# Nanobody design against a CDGSH-type iron-binding zinc finger protein from Actinomycetota

Target sequence: MGDDTVEIHVRPNGSLKVYGPVRVLDVDGEPYDLEAHTKTDQGGVRIKLCRCGHSKTMPFCDESHVEVGFASEPRVGDAEP

Starting nanobody, numbered sequentially along the chain: EVQLVESGGGLVQPGGSLRLSCAASGGTSTNYWLGWFRQAPGKEREFVAAIAMSTGTTAYADSVKGRFTISADNSKNTAYLQMNSLKPEDTAVYYCAKQSGYGRFDWGQGTLVTVSS

In silico complex, binder last:
């Protein structure tokens, strides 16, 4: 595993946590300003992307998944083509 | 092997300013966060600020937003933390940290900042 690998952690019933520096581009390819959306936790500096579709700050998580009762716990086997 | 060379710090009156620097050397990572955590006596180490060396993206703890500014000089693999409007609550040992992935941190030796009223 290289030091430059960005990891994306899928949270149960919640967001995608992105660890490591990234750019996020909108539908026109324009980069978002990530400062307001970059926080830390035990894994380090990260951003959170919405999985539930209800965030008021798409594509970033705003905890709306809690309010709407979002239920999703995907596993590796679920994504097999 | 990664080494983090820290400088700056010291004693300052409330309302004063200090500038910290941290130069990263060694290692092969080019896509990493460089920044600071701090630890006051009897408290847990807490995040202060970080900058993505590849993109220039910054992150700040709420307690320092508007007062601290982090910047980088990529040619020197160095981050700088400008600390303005310092408060006694900012007193801590400030640790430079390099984060190259989930849970993968390298730490400096720490730099004492004392804000004394």
């Amino acid at each position: 595993m290289g030091d430059d690998t960005v990891e994306i952690h899928v949270r149960p019933n919640g967001s995608l946590k992105v660890y490591g520096p990234v750019r996020v581009l909108d539908v026109d390819g324009e980069p978002y300003d990530l400062e307001a959306h970059t926080k830390t936790d035990q894994g380090g500096v990260r951003i959170k992307l919405c999985r539930c579709g209800h965030s008021k700050t798409m594509p970033f998580c705003d905890e709306s998944h809690v309010e709407v009762g979002f239920a999703s716990e995907p596993r590796v086997g679920d994504a097999e083509p | 092997e990664v080494q983090l060379v820290e400088s700056g710090g010291g004693l300052v009156q409330p309302g004063g300013s200090l500038r910290l620097s941290c130069a990263a050397s060694g290692g092969t990572s080019t896509n990493y966060w460089l920044g600071w955590f701090r630890q006051a006596p009897g408290k847990e180490r807490e995040f202060v600020a970080a900058i993505a060396m590849s993109t220039g993206t910054t992150a700040y703890a709420d307690s320092v937003k508007g007062r601290f500014t982090i910047s980088a000089d990529n040619s020197k693999n160095t981050a700088y933390l400008q600390m303005n409007s310092l408060k006694p609550e900012d007193t801590a040992v400030y640790y430079c940290a390099k984060q190259s992935g989930y849970g993968r941190f390298d730490w400096g030796q720490g730099t004492l900042v004392t804000v004394s009223s």

Nothing here is measured: the structures are computed, and each change is judged by its predicted interface.

## Step 1

What happens if the binder changes threonine 28 to tyrosine in CDR1, and serine 100 to asparagine and tyrosine 102 to leucine in CDR3? Thr28 grazes the target's Asp4, Ser100 rests on its Asp3, and Tyr102 lies against its His9, Tyr19 and Gly43.

The combination is predicted to boost binding and becomes the best design so far. Tyr28 and Asn100 make only light contact, but Leu102 settles on the target's Thr5 and Glu7, and the binder's Trp33 gains a hydrogen bond to the target's Tyr19 backbone. Leucine may suit the nonpolar parts of its new neighbours, though no substitution can be credited alone.

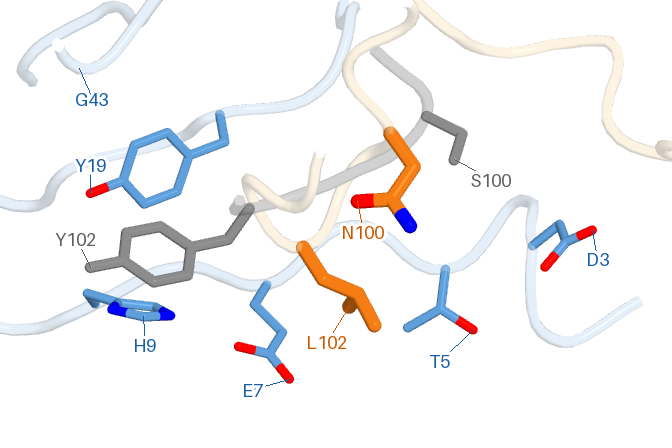
Tyrosine 102 to leucine and serine 100 to asparagine (old side chains gray, new ones orange), with the target's Asp3, Thr5, Glu7, His9, Tyr19 and Gly43 in blue. Here and below, any dashes link polar atoms that lie close in one sampled model; some don't hold up in repeat predictions, and the text doesn't count them.

## Step 2

Does reverting the binder's tyrosine 28 to threonine matter? Tyr28 only brushes the target's Asp3.

The ranking is about the same, so Tyr28 stays. Thr28 hydrogen-bonds to the target's Asp3, while the binder's Ser29 loses its bond to Asp4. Step 1 therefore probably owes its gain to CDR3.

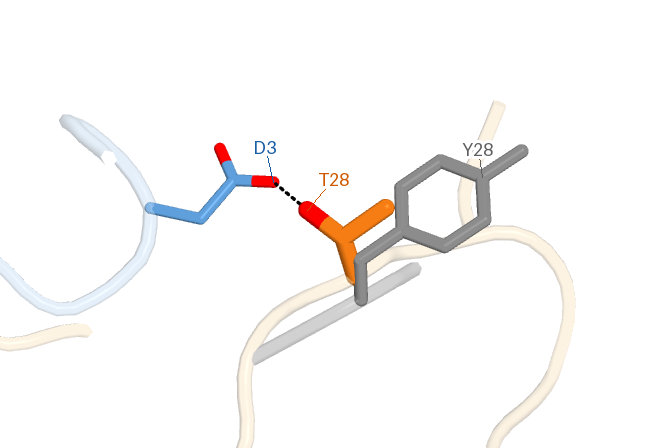
Tyrosine 28 to threonine, beside the target's Asp3.

## Step 3

What does changing the binder's threonine 58 to isoleucine do? This CDR2 residue hardly reaches Glu35, in a helix of the target.

It ranks higher and is carried forward. Ile58 is just as distant, and the binder's Ser29 loses its hydrogen bond to the target's Asp4, so the contacts do not explain the gain.

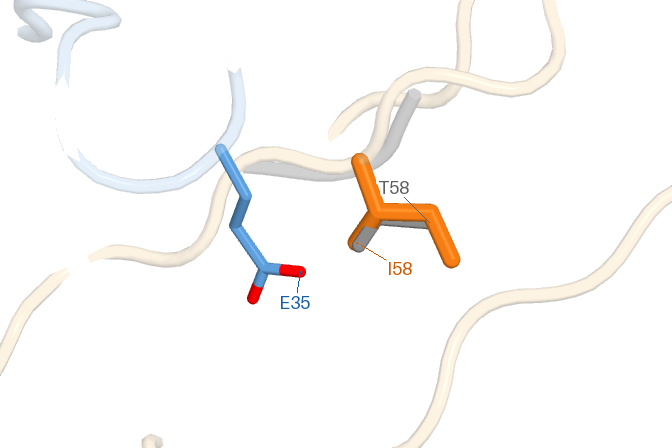
Threonine 58 to isoleucine, beside the target's Glu35.

## Step 4

How does the binder fare with asparagine 31 to aspartate, glutamine 99 to glycine and leucine 102 to phenylalanine? Asn31 hydrogen-bonds to the target's Asp4 and Pro21, Gln99 bonds to its Val45 backbone, and Leu102 covers its Thr5 and Glu7.

It comes out far behind in the prediction and is discarded. No reliable complex emerges. Asp31 would put a negative charge beside the target's Asp4, and Gly99 has no side chain to reach its Val45; either could contribute.

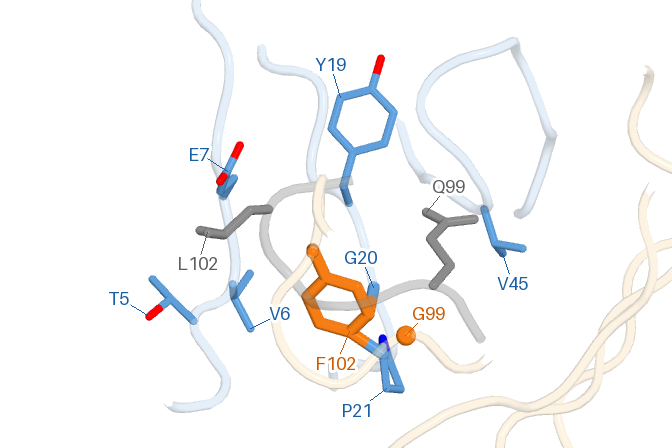
Leucine 102 to phenylalanine and glutamine 99 to glycine, with the target's Thr5, Glu7, Tyr19, Pro21 and Val45.

## Step 5

What follows from methionine 53 to isoleucine, isoleucine 58 to threonine and glycine 103 to glutamate in the binder? Met53 has no consistent partner, Ile58 skims the target's Glu35, and Gly103 skims its Tyr19.

The variant ranks far lower and is dropped. Ile53 has no partner either, and Glu103 just reaches the target's Gly43. Thr58 hydrogen-bonds to the target's Glu35, but the binder's Thr30 and Asn31 lose bonds to Asp4. Undoing step 3 may cost something, as may adding a charge to an acidic target surface.

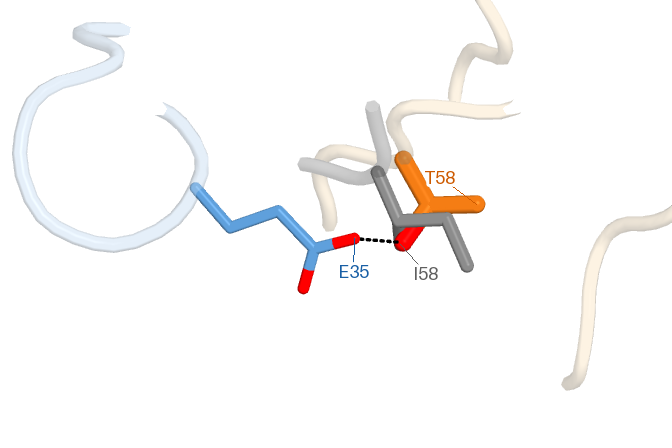
Isoleucine 58 to threonine, beside the target's Glu35.

## Step 6

What if the binder's CDR3 takes glutamine 99 to arginine, leucine 102 to threonine and glycine 103 to threonine? These residues bond to the target's Val45 backbone, cover its Thr5 and Glu7, and graze its Tyr19, respectively.

The set is predicted to diminish binding sharply and is not kept. Its placement is too uncertain to read contacts. A long, charged arginine may fit poorly by the target's Val45, and the threonines may reshape the loop.

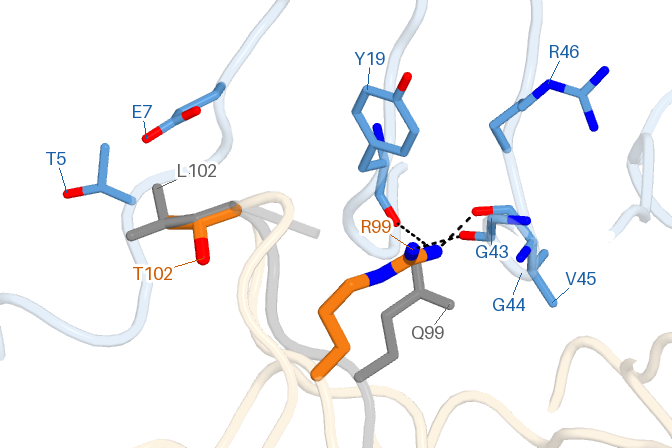
Glutamine 99 to arginine and leucine 102 to threonine, with the target's Thr5, Glu7, Gly44, Val45 and Arg46.

## Step 7

Where do serine 29 to valine, tyrosine 32 to leucine and threonine 57 to asparagine leave the binder? Ser29 lightly touches the target's Gly2 to Asp4, Tyr32 brushes its Pro21, and Thr57 sits against its Leu34.

They rank far lower, and the best design so far stands. Val29 has no stable contact, and Leu32 only light ones. Asn57 trades the target's Leu34 for a hydrogen bond to its Val22 backbone, while the binder's Asn31 lets go of Pro21. The new bond probably cannot make up for the lost packing.

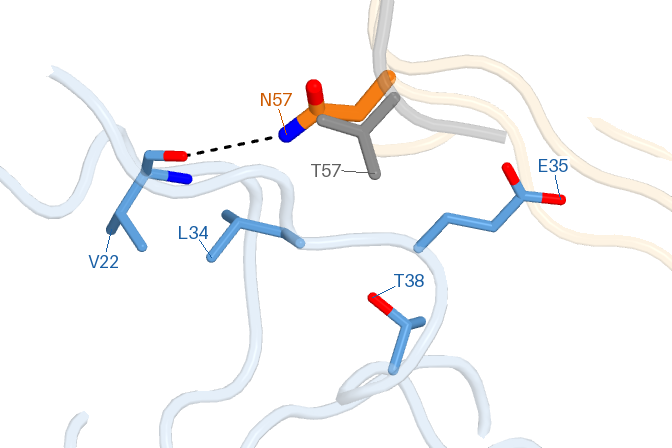
Threonine 57 to asparagine, with the target's Val22, Leu34, Glu35 and Thr38.

## Step 8

How does the binder respond to tyrosine 32 to leucine, threonine 57 to phenylalanine and phenylalanine 105 to serine? Tyr32 grazes the target's Pro21, Thr57 meets its Leu34, and Phe105 rests on its Gly43.

This variant falls far behind in the prediction and is set aside. It has no dependable pose. Phe57 may be too bulky for its site, and Ser105 gives up a ring that can lie flat against a glycine.

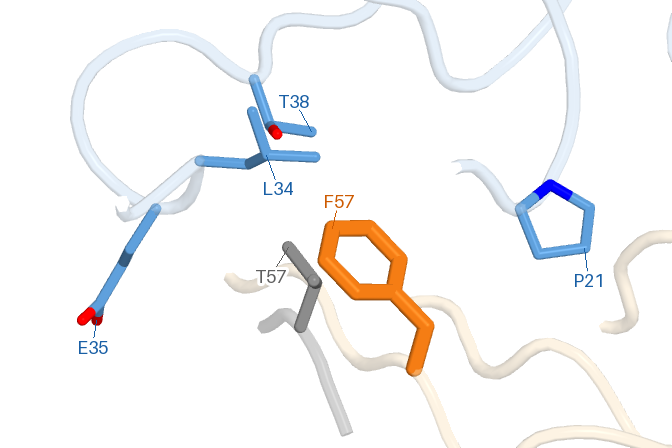
Threonine 57 to phenylalanine, with the target's Pro21, Leu34, Glu35 and Thr38.

## Step 9

What comes of tyrosine 28 to arginine, serine 29 to glycine and threonine 30 to arginine in the binder's CDR1? Tyr28 now leans on the target's Met1, Ser29 skirts its Gly2 to Asp4, and Thr30 hydrogen-bonds to its Asp4 through both backbone and side chain.

Predicted binding is essentially unchanged, and the substitutions are not adopted. Arg28 and Gly29 touch only lightly, and Arg30 keeps just the backbone bond. Neither arginine forms a salt bridge, perhaps because the target's acidic N-terminus is exposed and mobile.

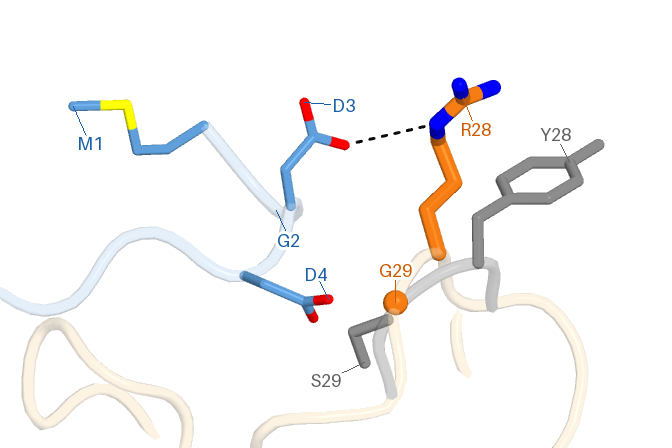
Tyrosine 28 to arginine and serine 29 to glycine, with the target's Met1 to Asp4.

## Step 10

What is the effect of tryptophan 33 to tyrosine, isoleucine 58 to arginine and glutamine 99 to isoleucine in the binder? Trp33 bonds to the target's Tyr19 backbone and lies on its Pro21 and Val45. Ile58 grazes the target's Glu35, and Gln99 bonds to its Val45 backbone.

The variant comes out ahead in the prediction and becomes the best design so far. Tyr33 covers the target's Gly20, Pro21 and Val45, Ile99 fits against its Gly44 and Val45, and Arg58 remains peripheral. The binder's Asn31 also gains a bond to the target's Asp4 backbone. Closer packing on a nonpolar patch may outweigh the hydrogen bonds given up, though the substitutions are not tested separately.

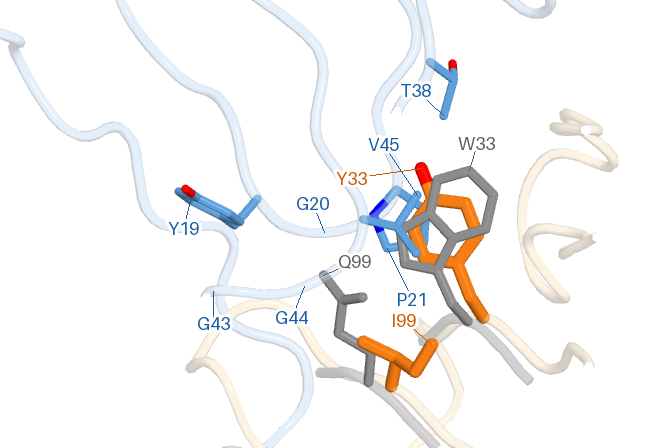
Tryptophan 33 to tyrosine and glutamine 99 to isoleucine, with the target's Tyr19, Gly20, Pro21, Gly44 and Val45.

## Step 11

How do threonine 55 to lysine, threonine 57 to aspartate and leucine 102 to phenylalanine affect the binder? Thr55 skims the target's Pro21 to Arg23, Thr57 contacts its Leu34, and Leu102 covers its Thr5 and Glu7.

They rank far lower and are rejected. Lys55 presses on the target's Pro21 to Arg23, Asp57 stays on its Leu34, and Phe102 leaves its Thr5 to reach His9, Tyr19 and Gly43. Although the binder's Arg104 gains a salt bridge to the target's Asp3, lysine beside an arginine and aspartate against a leucine are plausible liabilities.

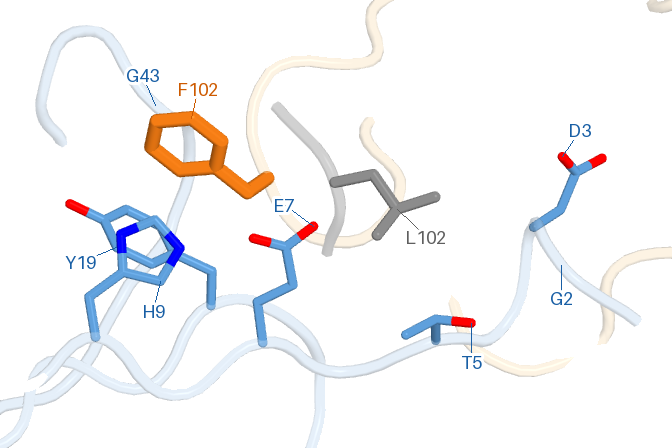
Leucine 102 to phenylalanine, with the target's Thr5, Glu7, His9, Tyr19 and Gly43.

## Step 12

What about tyrosine 28 to threonine, leucine 102 to phenylalanine and glycine 103 to glutamate in the binder? Tyr28 brushes the target's Met1, Leu102 lies on its Thr5 and Glu7, and Gly103 brushes its Gly43.

The trio is predicted to diminish binding and is left out. Thr28 bonds to the target's Asp3, Phe102 moves to its His9, Tyr19 and Gly43, and Glu103 makes a backbone bond with that Gly43. The binder's Ile99 loses contact with the target's Gly44. Since Thr28 is neutral in step 2, the CDR3 changes are the likelier cause.

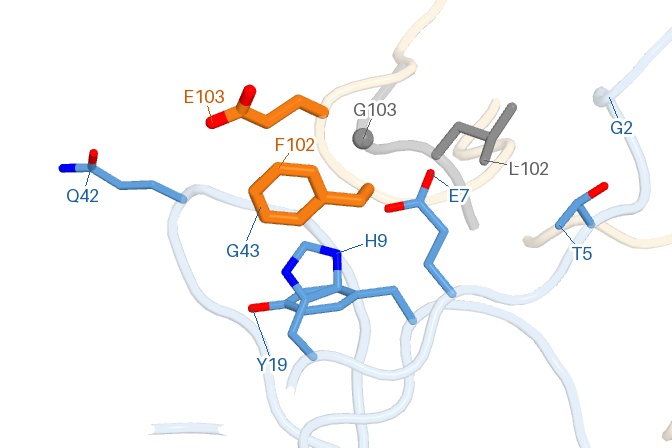
Leucine 102 to phenylalanine and glycine 103 to glutamate, with the target's Thr5, Glu7, His9, Tyr19 and Gly43.

## Step 13

What results from serine 29 to leucine, tyrosine 33 to serine and leucine 102 to tyrosine in the binder? Ser29 grazes the target's Asp3 and Asp4, Tyr33 covers its Gly20, Pro21 and Val45, and Leu102 meets its Thr5 and Glu7.

The design ranks far lower and is discarded. It cannot be placed with confidence. The starting design accommodates Tyr102, so losing the ring at position 33 is a stronger suspect.

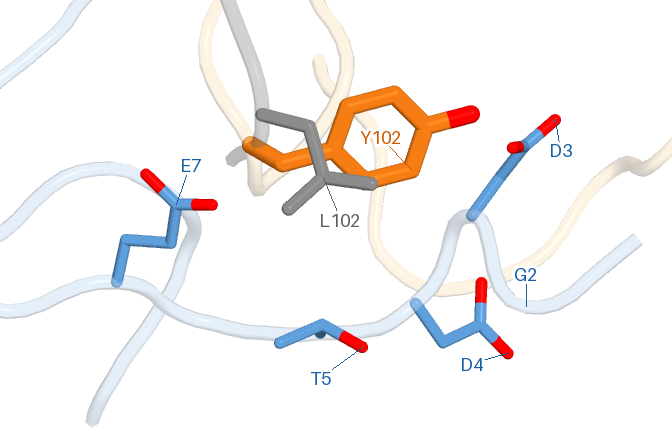
Leucine 102 to tyrosine, laid onto the earlier design's pose, with the target's Gly2 to Thr5 and Glu7.

## Step 14

How does the binder do with serine 29 to alanine, tyrosine 32 to phenylalanine and tyrosine 33 to valine? Ser29 and Tyr32 lightly touch the target's N-terminus and Pro21, respectively, while Tyr33 spans its Gly20, Pro21 and Val45.

It comes out far behind in the prediction and is not kept. No trustworthy pose forms. The first two substitutions are mild, which suggests that valine, though nonpolar, is too short to replace the ring.

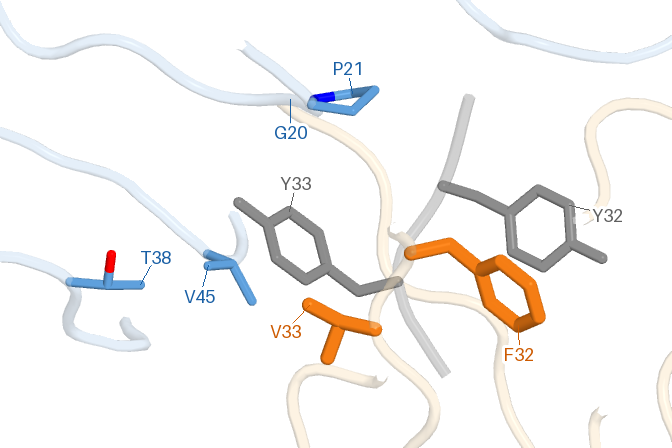
Tyrosine 33 to valine and tyrosine 32 to phenylalanine, with the target's Gly20, Pro21, Thr38 and Val45.

## Step 15

What happens with tyrosine 28 to arginine, tyrosine 32 to glycine and tyrosine 33 to glycine in the binder? Tyr28 and Tyr32 just reach the target's Met1 and Pro21, and Tyr33 lies across its Gly20, Pro21 and Val45.

The change is predicted to diminish binding greatly and is dropped. The binding mode is again unresolved. Arg28 is tolerated in step 9, so the glycines are probably responsible, removing packing and loosening CDR1.

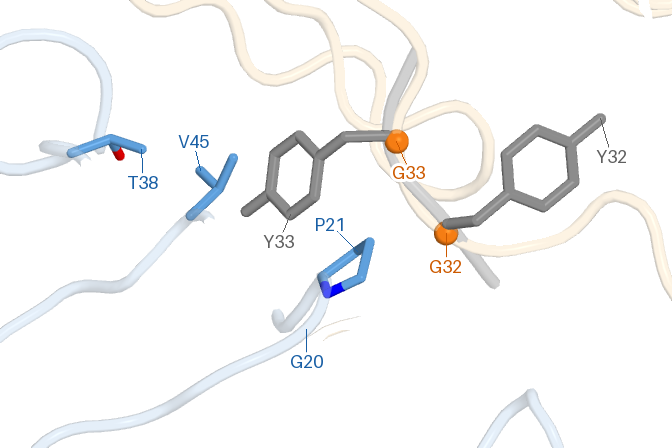
Tyrosines 33 and 32 to glycine, laid onto the earlier design's pose, with the target's Gly20, Pro21, Thr38 and Val45.

## Step 16

What do asparagine 100 to serine, leucine 102 to lysine and phenylalanine 105 to tryptophan do in the binder's CDR3? Asn100 grazes the target's Asp3, Leu102 covers its Thr5 and Glu7, and Phe105 rests on its Gly44.

The variant ranks lower, leaving the best design so far unchanged. Ser100 bonds to the target's Asp3 and Asp4, Lys102 shifts to its His9, Tyr19 and Gly43, and Trp105 covers its Gly43 and Gly44. The binder's Lys98 gains a salt bridge to the target's Asp4, while Thr30 and Asn31 lose bonds to it. CDR3 seems to take over that aspartate at CDR1's expense.

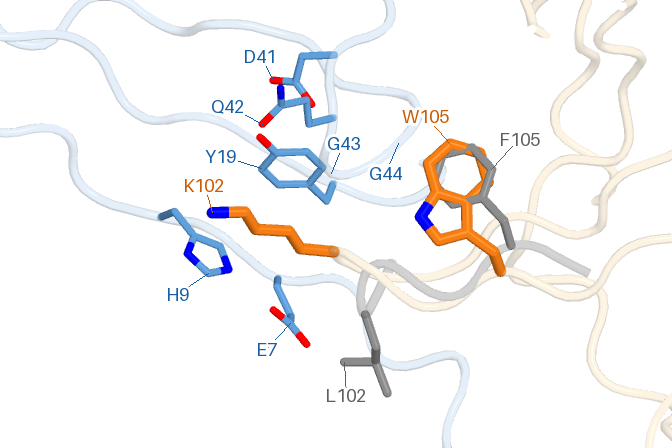
Leucine 102 to lysine and phenylalanine 105 to tryptophan, with the target's Glu7, His9, Tyr19, Gly43 and Gly44.

## What the predictions favor

The best design overall comes from step 10. It ranks far higher than the start, has a confidently predicted interface, and carries Tyr28, Tyr33, Arg58, Ile99, Asn100 and Leu102.

Final sequence: EVQLVESGGGLVQPGGSLRLSCAASGGYSTNYYLGWFRQAPGKEREFVAAIAMSTGTRAYADSVKGRFTISADNSKNTAYLQMNSLKPEDTAVYYCAKINGLGRFDWGQGTLVTVSS

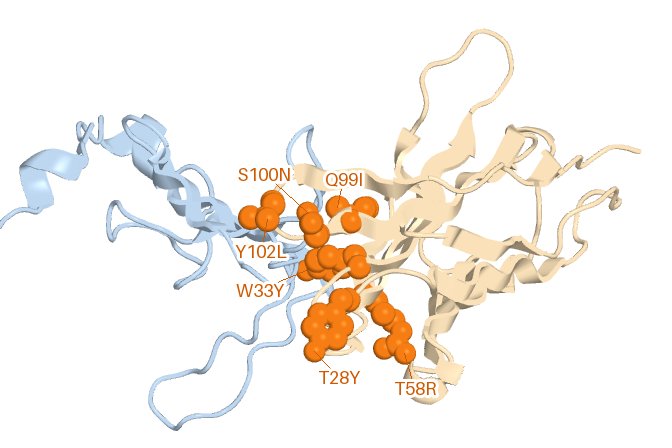
The final complex, with the target pale blue, the binder pale orange and side chains that differ from the start as orange spheres.

The predictions favor covering the target's Gly20, Pro21, Gly44 and Val45 with an aromatic ring at binder position 33 and a nonpolar isoleucine at 99, supported by Phe105. They favor leucine at 102 against the target's Thr5 and Glu7, and a compact, uncharged threonine at 57 against its Leu34. The binder's Thr30 and Asn31 supply neutral hydrogen-bonding groups for the target's Asp4. Position 28 is permissive, and position 58 can matter despite little contact.

The changes to avoid are small residues at binder position 33, replacements for Tyr32, Thr57 or Gly103, and side chains at 102 that drift toward the target's His9 and Tyr19, although each is tested only alongside other substitutions. Extra hydrogen bonds or salt bridges do not by themselves improve predicted binding to this target.